Q: What is the starting design, and how does it sit on the target?

A: The target is a DUF6894 domain-containing protein from Sphingomonadales, possibly just one domain of it: MPRYYFNVCCDRFEATDVVGEYCRDRTAAHQEALRAARAIVRKQLSAEELPQRGWIEVEDERHRTILRVPLRSVAY

The binder is an antibody Fv, with each chain numbered sequentially: VH: EVQLVQSGAEVKKPGSSVKVSCKASGGIFSRSAISWVRQAPGQGLEWMGGYKPRRGKSNYAQKFQGRVTITADESTSTAYMELSSLRSEDTAVYYCARGGEIKTKRMRIHWLAFAYWGQGTLVTVSS VL: DIQMTQSPSSLSASVGDRVTITCRASQSVSYFLNWYQQKPGKAPKLLIYDASNLQSGVPSRFSGSGSGTDFTLTISSLQPEDFATYYCQQSNFVSPTFGQGTKLEIK

In silico complex, binder last:
Amino acid sequence: MPRYYFNVCCDRFEATDVVGEYCRDRTAAHQEALRAARAIVRKQLSAEELPQRGWIEVEDERHRTILRVPLRSVAY
Amino acid sequence: EVQLVQSGAEVKKPGSSVKVSCKASGGIFSRSAISWVRQAPGQGLEWMGGYKPRRGKSNYAQKFQGRVTITADESTSTAYMELSSLRSEDTAVYYCARGGEIKTKRMRIHWLAFAYWGQGTLVTVSS
Amino acid sequence: DIQMTQSPSSLSASVGDRVTITCRASQSVSYFLNWYQQKPGKAPKLLIYDASNLQSGVPSRFSGSGSGTDFTLTISSLQPEDFATYYCQQSNFVSPTFGQGTKLEIK
């Protein structure tokens, strides 16, 4: 299975995934990014700017960005 | 230990350009943002822009858009700030700055509270 | 851009005094407000991050408080080495912005 990296980017901080996760394909990596985004939004109940100005950046094994998931897209 | 060492002072004429360097050591350069902040004599601090090495992208404050270029060379762990069309109002000390870093088992986290600063580079623009 | 306004612009105080400096944002920055100390000829030094967290190596006489638009830096017992200029800086928005500074002088 390919390895994907799930970075958290926003105005306040950037968190770089140095371990990664194995996913079957890009569709599975997209679903994992959505799960990660929902978890971040749920934990940041009072941090309104994070959902509006943040995203999960998914990289492939070569560290190329293949998709982004805005945190605000999962806030509702 | 993170250290940021900047290039030396410069004297420039109006209309010219200046390029200031900032060499980082003691940390992982390729995954952390570098910002540039300037301070005119007797004045406060002004964020100019930053470089995000993940995709080689730079963001600029609106005031400097079109005049400033921020780049990096990962092989030498060096960031650069180039300011063009210099005016006397650009006389200032130019700092590079970097957020703090926390390492966990999985994540390397950087934030925009500038914990690390270069020593500053005086750029004087005079006719 | 978010405007950050500090009060006072300058003040004089004696060693041992309790000093309070305020910072007001033009709109809410939540808790994402940092404080720096700067001495002449030196780069700024981070004191407080995210409103109230003391940076490593900073004396405990420094403290920060506030949220939203109103923030305070307090020095509980002023020391000779605390005479400097202090800046607040918001980090909640894409373009961080700094307050105009507060110069703290010896009386």

Every structure and binding outcome here is a computed prediction, not a measurement.

Heavy-chain CDR-H3 runs along a target strand, with residues 106, 108 and 110 making backbone hydrogen bonds to target Val18, Thr16 and Glu14. The surface is acidic: heavy-chain Arg106 forms salt bridges with target Asp17 and Glu21, while heavy-chain Lys52 and Arg54 in CDR-H2 pair with target Glu14. The light chain rests against target Asp11 and Arg12.

Q: In the first trial, are heavy-chain R54W, K57S, R106H and H110Y favourable or unfavourable for binding?

A: Unfavourable, by prediction, and no reliable pose emerges. Heavy-chain Arg54 pairs with target Glu14 and Glu57 in the baseline, and Arg106 with target Asp17 and Glu21. Tryptophan and a mostly neutral histidine cannot supply that charge, a likely cause, though the changes are not separated.

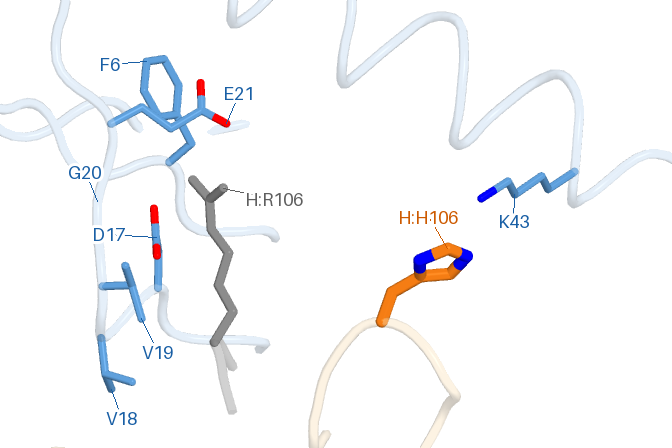
Heavy-chain R106H overlaid on the earlier pose near target Asp17 and Glu21, with the old side chain gray, the new one orange and target residues blue. These views use one predicted model apiece and draw its polar contacts as dashes; the discussion ignores those that don't recur across predictions.

Q: Do heavy-chain R106I and M107V with light-chain F93I and V94I make it bind better?

A: No, it is predicted to bind worse, with no trustworthy pose. Isoleucine cannot form the salt bridges of heavy-chain Arg106, and valine has less reach than Met107, which lies across target Ala15 to Asp17. The light-chain changes may also contribute.

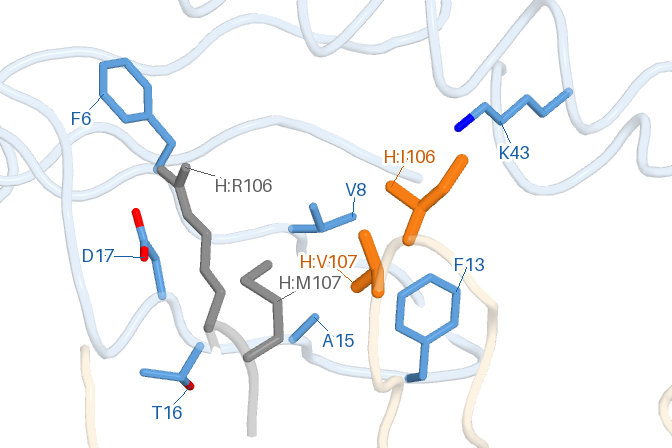
Heavy-chain R106I and M107V overlaid on the earlier pose near target Ala15, Thr16 and Asp17.

Q: What would you expect from heavy-chain K52R, M107Y, R108I and L112A?

A: Expect much stronger binding. Heavy-chain Arg52 keeps the lysine's bridge to target Glu14 and also reaches Asp11 and the Cys10 backbone, as its broad guanidinium group allows. Heavy-chain Tyr107 covers target Ala15 and Asp17, while Ile108 retains the backbone bond to target Thr16 and adds hydrophobic contact with Val18. Heavy-chain Ala112 only grazes target Arg12, which light-chain Gln90, Ser91 and Asn92 now engage. The credit belongs to the group, and all four changes enter the baseline.

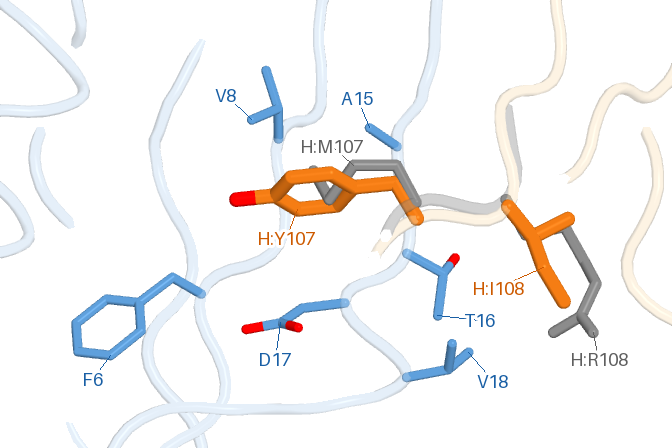
Heavy-chain M107Y and R108I beside target Ala15, Thr16, Asp17 and Val18.

Q: What happens to affinity with heavy-chain I108T and A112G plus light-chain S91D and F93V?

A: Predicted affinity falls sharply, and the pose shifts. Heavy-chain Thr108 keeps its backbone bond but gives up target Val18. Light-chain Asp91 loses the hydrogen bond to target Arg12 despite its complementary charge, and Val93 abandons the Asp11 to Glu14 stretch that phenylalanine covers. The smaller side chains probably leave too much surface exposed.

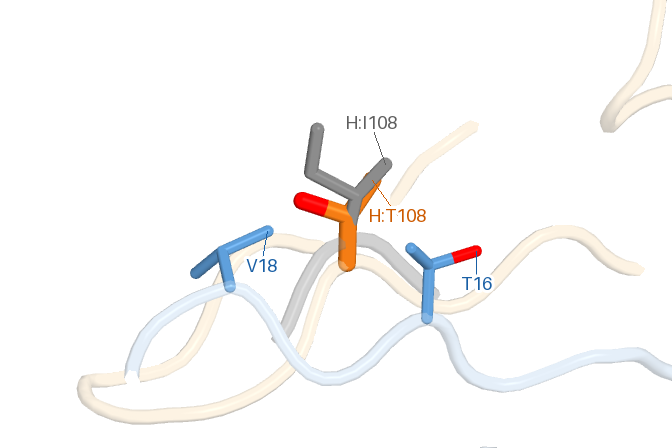
Heavy-chain I108T beside target Thr16 and Val18.

Q: Do heavy-chain Y107F and I109V impair binding?

A: Yes, severely, in the prediction. The local contacts do not explain it, since Phe107 still covers the target strand and Val109 gains packing on target Phe13. The losses lie elsewhere: heavy-chain Arg52 releases target Asp11, and light-chain hydrogen bonds to target Arg12 disappear.

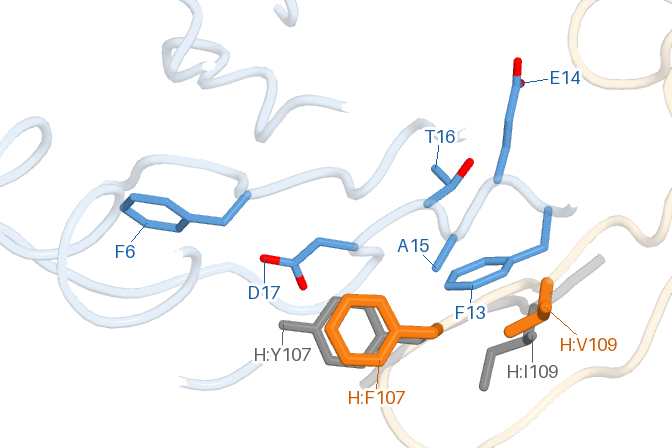
Heavy-chain Y107F and I109V along target Phe13 to Asp17.

Q: How do heavy-chain R55K and R106M with light-chain S30T and F93Y rate?

A: As strongly unfavourable for predicted binding, leaving the pose uncertain. Methionine is long like heavy-chain Arg106 but offers no charge to target Asp17 and Glu21. The other changes are conservative, although they alter heavy-chain Arg55, paired with target Asp11, and the closely packed light-chain Phe93.

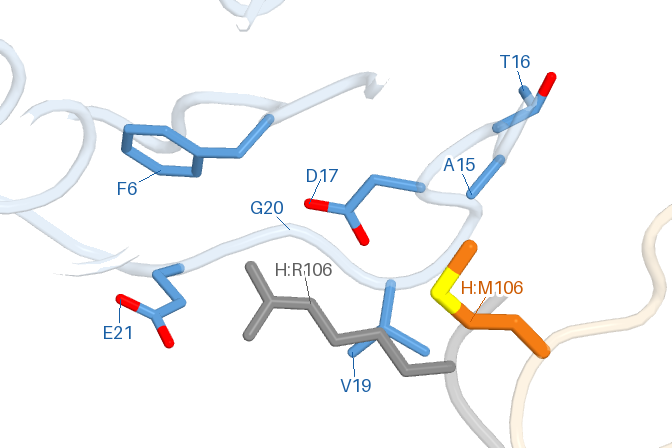
Heavy-chain R106M overlaid on the earlier pose near target Asp17, Val19 and Glu21.

Q: Is binding any better with heavy-chain I108T and A112V?

A: No, modelled binding is worse. Thr108 again holds the target Thr16 backbone without packing on Val18, which suggests a larger nonpolar side chain suits that spot. Val112 makes no lasting contact, and light-chain Asn92 comes off target Arg12.

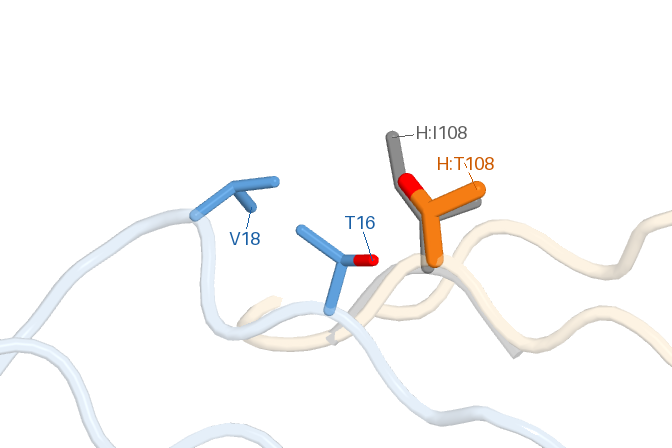
Heavy-chain I108T next to target Thr16 and Val18.

Q: What should we expect from heavy-chain K105R and R106L with light-chain V29R and S30E?

A: Expect far weaker binding, with no dependable pose. Three of the replaced residues only brush the target, whereas heavy-chain Arg106 is firmly engaged. Putting leucine beside target Asp17 and Glu21 is the likeliest problem, though the new light-chain charges could also disturb CDR-L1.

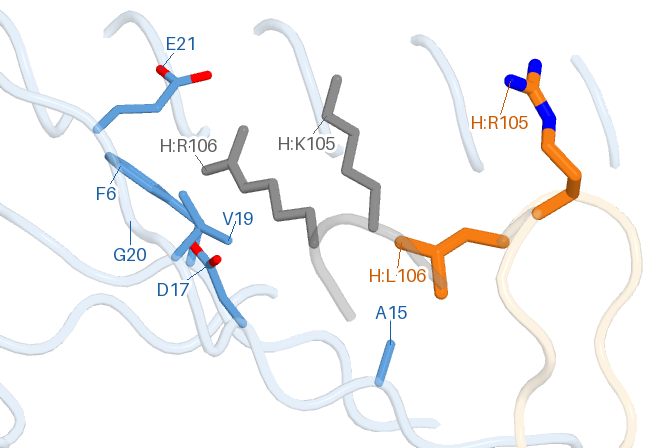
Heavy-chain R106L and K105R overlaid on the earlier pose near target Asp17, Val19 and Glu21.

Q: Where does affinity go with heavy-chain I108T and I109N?

A: It is predicted to drop steeply, and the model cannot settle on a pose. Ile108 packs on target Val18, while Ile109 lightly meets target Glu14 and Ala15. Both replacements are more polar, and asparagine favours strand geometry less than isoleucine, so the backbone pairing may suffer.

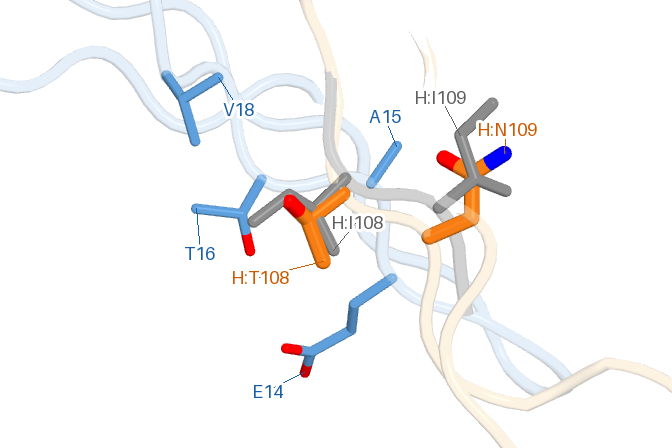
Heavy-chain I108T and I109N beside target Glu14, Ala15, Thr16 and Val18.

Q: Is binding harmed by heavy-chain R52H, K105R and R106H with light-chain Y31P?

A: Yes, predicted binding is badly impaired, and no convincing pose remains. Histidines replace the arginines that pair with target Asp11 and Glu14 at one end of the strand and Asp17 and Glu21 at the other, probably weakening both anchors. Proline might also distort CDR-L1.

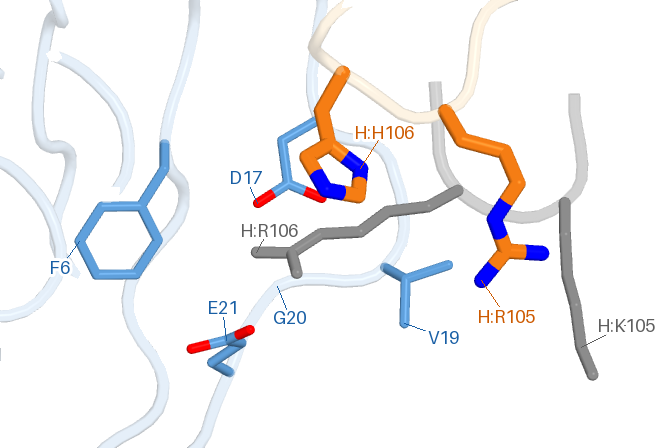
Heavy-chain R106H and K105R overlaid on the earlier pose near target Asp17 and Glu21.

Q: Are heavy-chain R106K and light-chain F93V favourable or unfavourable?

A: Unfavourable, as computed. Heavy-chain Lys106 preserves the salt bridges to target Asp17 and Glu21, so positive charge seems able to hold that site, albeit with less packing. Light-chain Val93 loses the aromatic ring's broad contact and the backbone bond to target Asp11, and its neighbours let go of target Arg12. Either change could carry the cost.

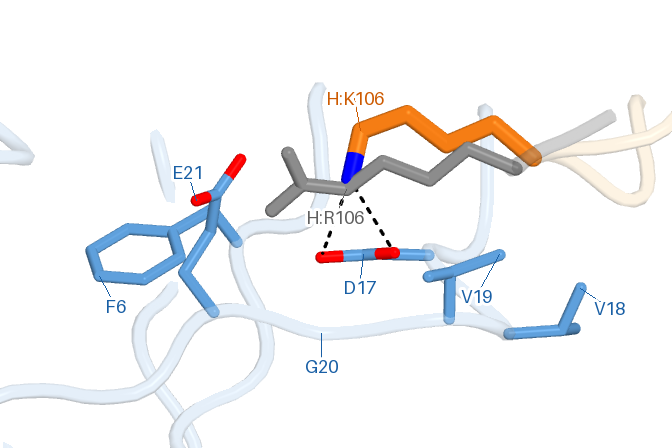
Heavy-chain R106K beside target Asp17, Val19 and Glu21.

Q: Do heavy-chain R52G, R55K and K57Y with light-chain Y31L improve binding?

A: No, it is predicted to be far worse. Glycine removes the side chain that links heavy-chain position 52 to target Asp11 and Glu14. Heavy-chain Lys55 keeps its charge yet loses target Asp11 and Trp55. The other two positions stay out of contact, which points toward the lost arginines.

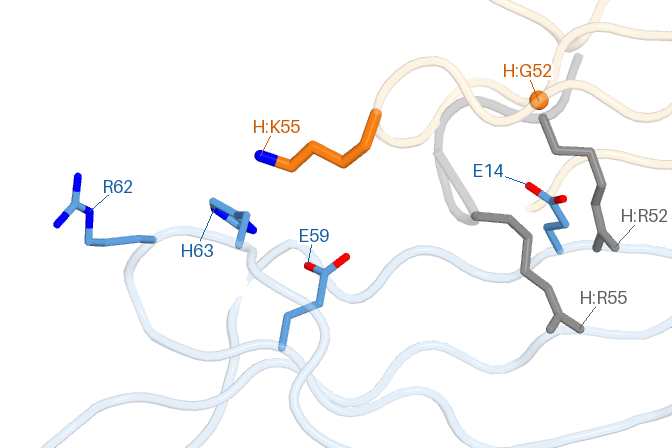
Heavy-chain R55K and R52G, with the old binder overlaid on the new pose, near target Glu14 and Glu59.

Q: What would you expect with heavy-chain R54L and I109L?

A: Expect much weaker binding. Arg54 bridges to target Glu57, hydrogen-bonds to Thr16 and rests on Glu14, whereas leucine merely skims target Thr16. Heavy-chain Arg52 also loses target Cys10 and Asp11. Position 109 keeps its faint contacts, so losing the charge at 54 is the more plausible cause.

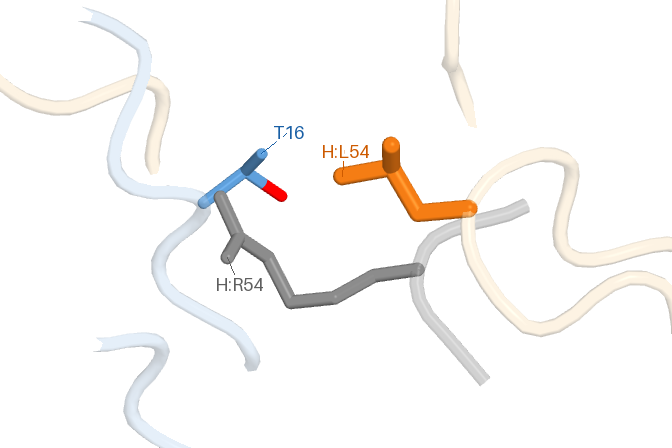
Heavy-chain R54L, with the old binder overlaid on the new pose, beside target Thr16.

Q: What do light-chain F32V and N92S do to affinity?

A: Predicted affinity rises. Val32 in CDR-L1 still packs on target Arg12, while Ser92 in CDR-L3 withdraws from it. Heavy-chain Ile109 and Trp111 gain packing on target Phe13, and heavy-chain Arg55 bridges to target Glu57, although heavy-chain Arg52 gives up target Cys10 and Asp11. The smaller side chains may let the interface settle differently. Both changes join the baseline.

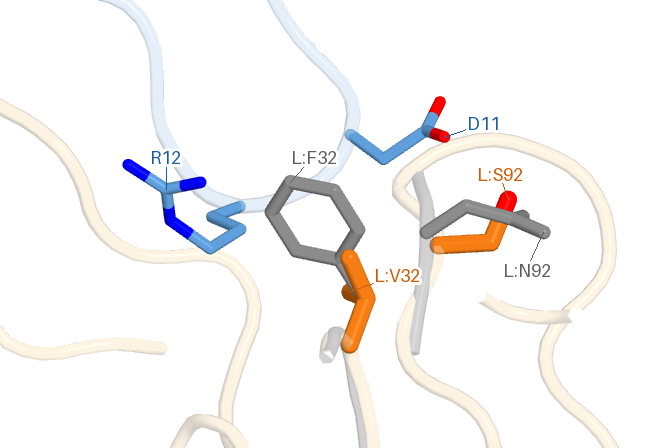
Light-chain F32V and N92S, with the old binder overlaid on the new pose, beside target Asp11 and Arg12.

Q: Do heavy-chain R52S and light-chain Y31R impair binding?

A: Yes, heavily, according to the model, and the pose moves. Heavy-chain Ser52 offers target Glu14 a hydrogen bond in place of a salt bridge. Light-chain Tyr31 packs on target Glu49 in this baseline, but arginine finds no stable contact, so an opposite charge nearby is apparently not enough.

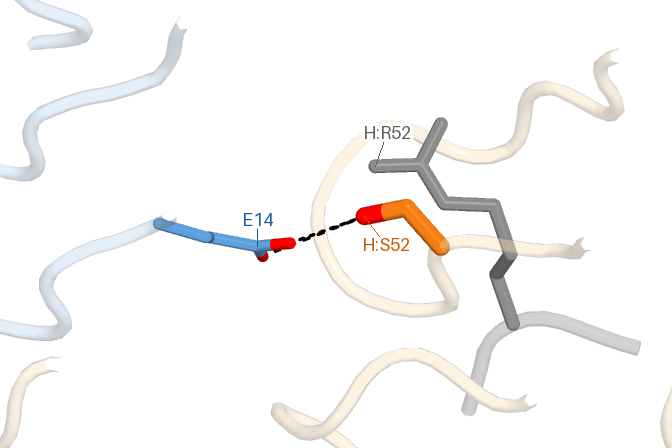
Heavy-chain R52S beside target Glu14.

Q: How would you judge heavy-chain R55K, R106K and Y107D with light-chain D50W?

A: Very unfavourable in the prediction, with no reliable pose. Heavy-chain Asp107 puts a negative charge where tyrosine packs against target Asp17, and light-chain Trp50 removes a salt bridge to target Arg12. Both look harsher than the lysine swaps, though none is tested alone.

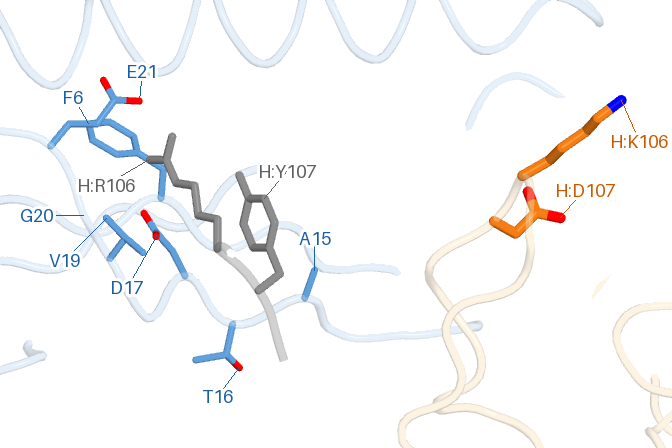
Heavy-chain R106K and Y107D overlaid on the earlier pose near target Ala15, Asp17 and Glu21.

Q: Does it bind better with heavy-chain R54H and R55H plus light-chain V32D and F93Q?

A: No, computed binding is much worse. Light-chain Asp32 gains a salt bridge to target Arg12, but Gln93 loses packing on target Phe13 and Glu14. The heavy-chain histidines still touch the target, His54 hydrogen-bonding to Glu57, yet the arginines' bridges to the glutamate cluster vanish. Those losses probably outweigh the gain.

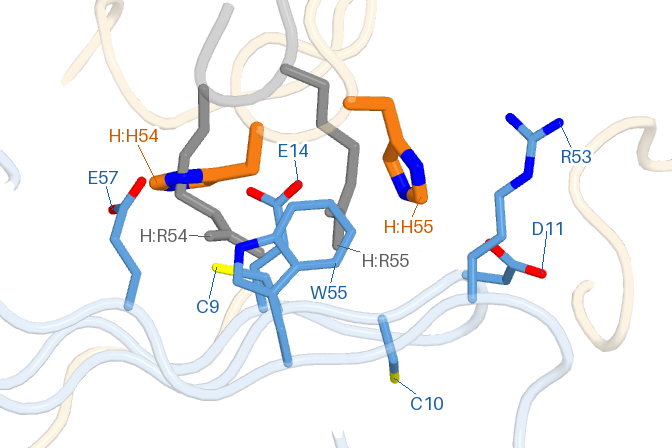
Heavy-chain R54H and R55H, with the old binder overlaid on the new pose, near target Glu14, Trp55 and Glu57.

Q: What is expected from heavy-chain Y107Q, H110L and W111F with light-chain V32K?

A: Far weaker predicted binding, and the pose is unresolved. Heavy-chain Tyr107 covers target Ala15 to Asp17 and Trp111 covers target Arg12 and Phe13, so both replacements offer less aromatic surface. Heavy-chain His110 pairs through its backbone, making that change hard to read. Light-chain Lys32 may repel target Arg12.

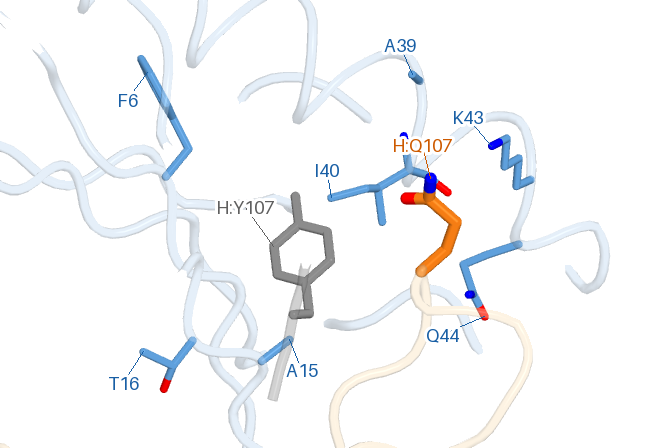
Heavy-chain Y107Q overlaid on the earlier pose near target Phe6, Ala15 and Thr16.

Q: Which design comes out best?

A: The one carrying heavy-chain K52R, M107Y, R108I and L112A with light-chain F32V and N92S. It has a confidently modelled interface and is predicted to bind far better than the start: VH: EVQLVQSGAEVKKPGSSVKVSCKASGGIFSRSAISWVRQAPGQGLEWMGGYRPRRGKSNYAQKFQGRVTITADESTSTAYMELSSLRSEDTAVYYCARGGEIKTKRYIIHWAAFAYWGQGTLVTVSS VL: DIQMTQSPSSLSASVGDRVTITCRASQSVSYVLNWYQQKPGKAPKLLIYDASNLQSGVPSRFSGSGSGTDFTLTISSLQPEDFATYYCQQSSFVSPTFGQGTKLEIK

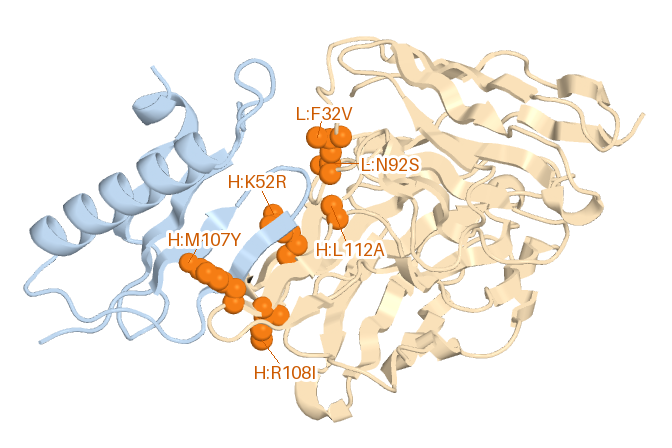
The final complex, with the target pale blue, the binder pale orange and side chains that differ from the start as orange spheres.

Q: What does this target want from a binder?

A: The predictions favour a CDR-H3 that pairs backbone to backbone along target Arg12 to Val18, with positive charge at both ends. Heavy-chain Arg106 meets target Asp17 and Glu21, while heavy-chain Arg52, Arg54 and Arg55 serve the cluster of target Glu14, Glu57 and Glu59.

Between them, the models prefer aromatic and hydrophobic cover: heavy-chain Tyr107 over target Ala15 to Asp17, heavy-chain Ile108 on target Val18, and heavy-chain Ile109 and Trp111 with light-chain Phe93 around target Phe13. Near target Arg12 they favour the compact heavy-chain Ala112 and light-chain Val32 and Ser92, with light-chain Asp50 supplying the opposite charge.

They disfavour neutralising those arginines, making heavy-chain positions 108 and 109 polar, shrinking the aromatics, or placing like charges beside target Asp17 and Arg12. Because every trial combines changes, these preferences are inferred from patterns rather than established residue by residue.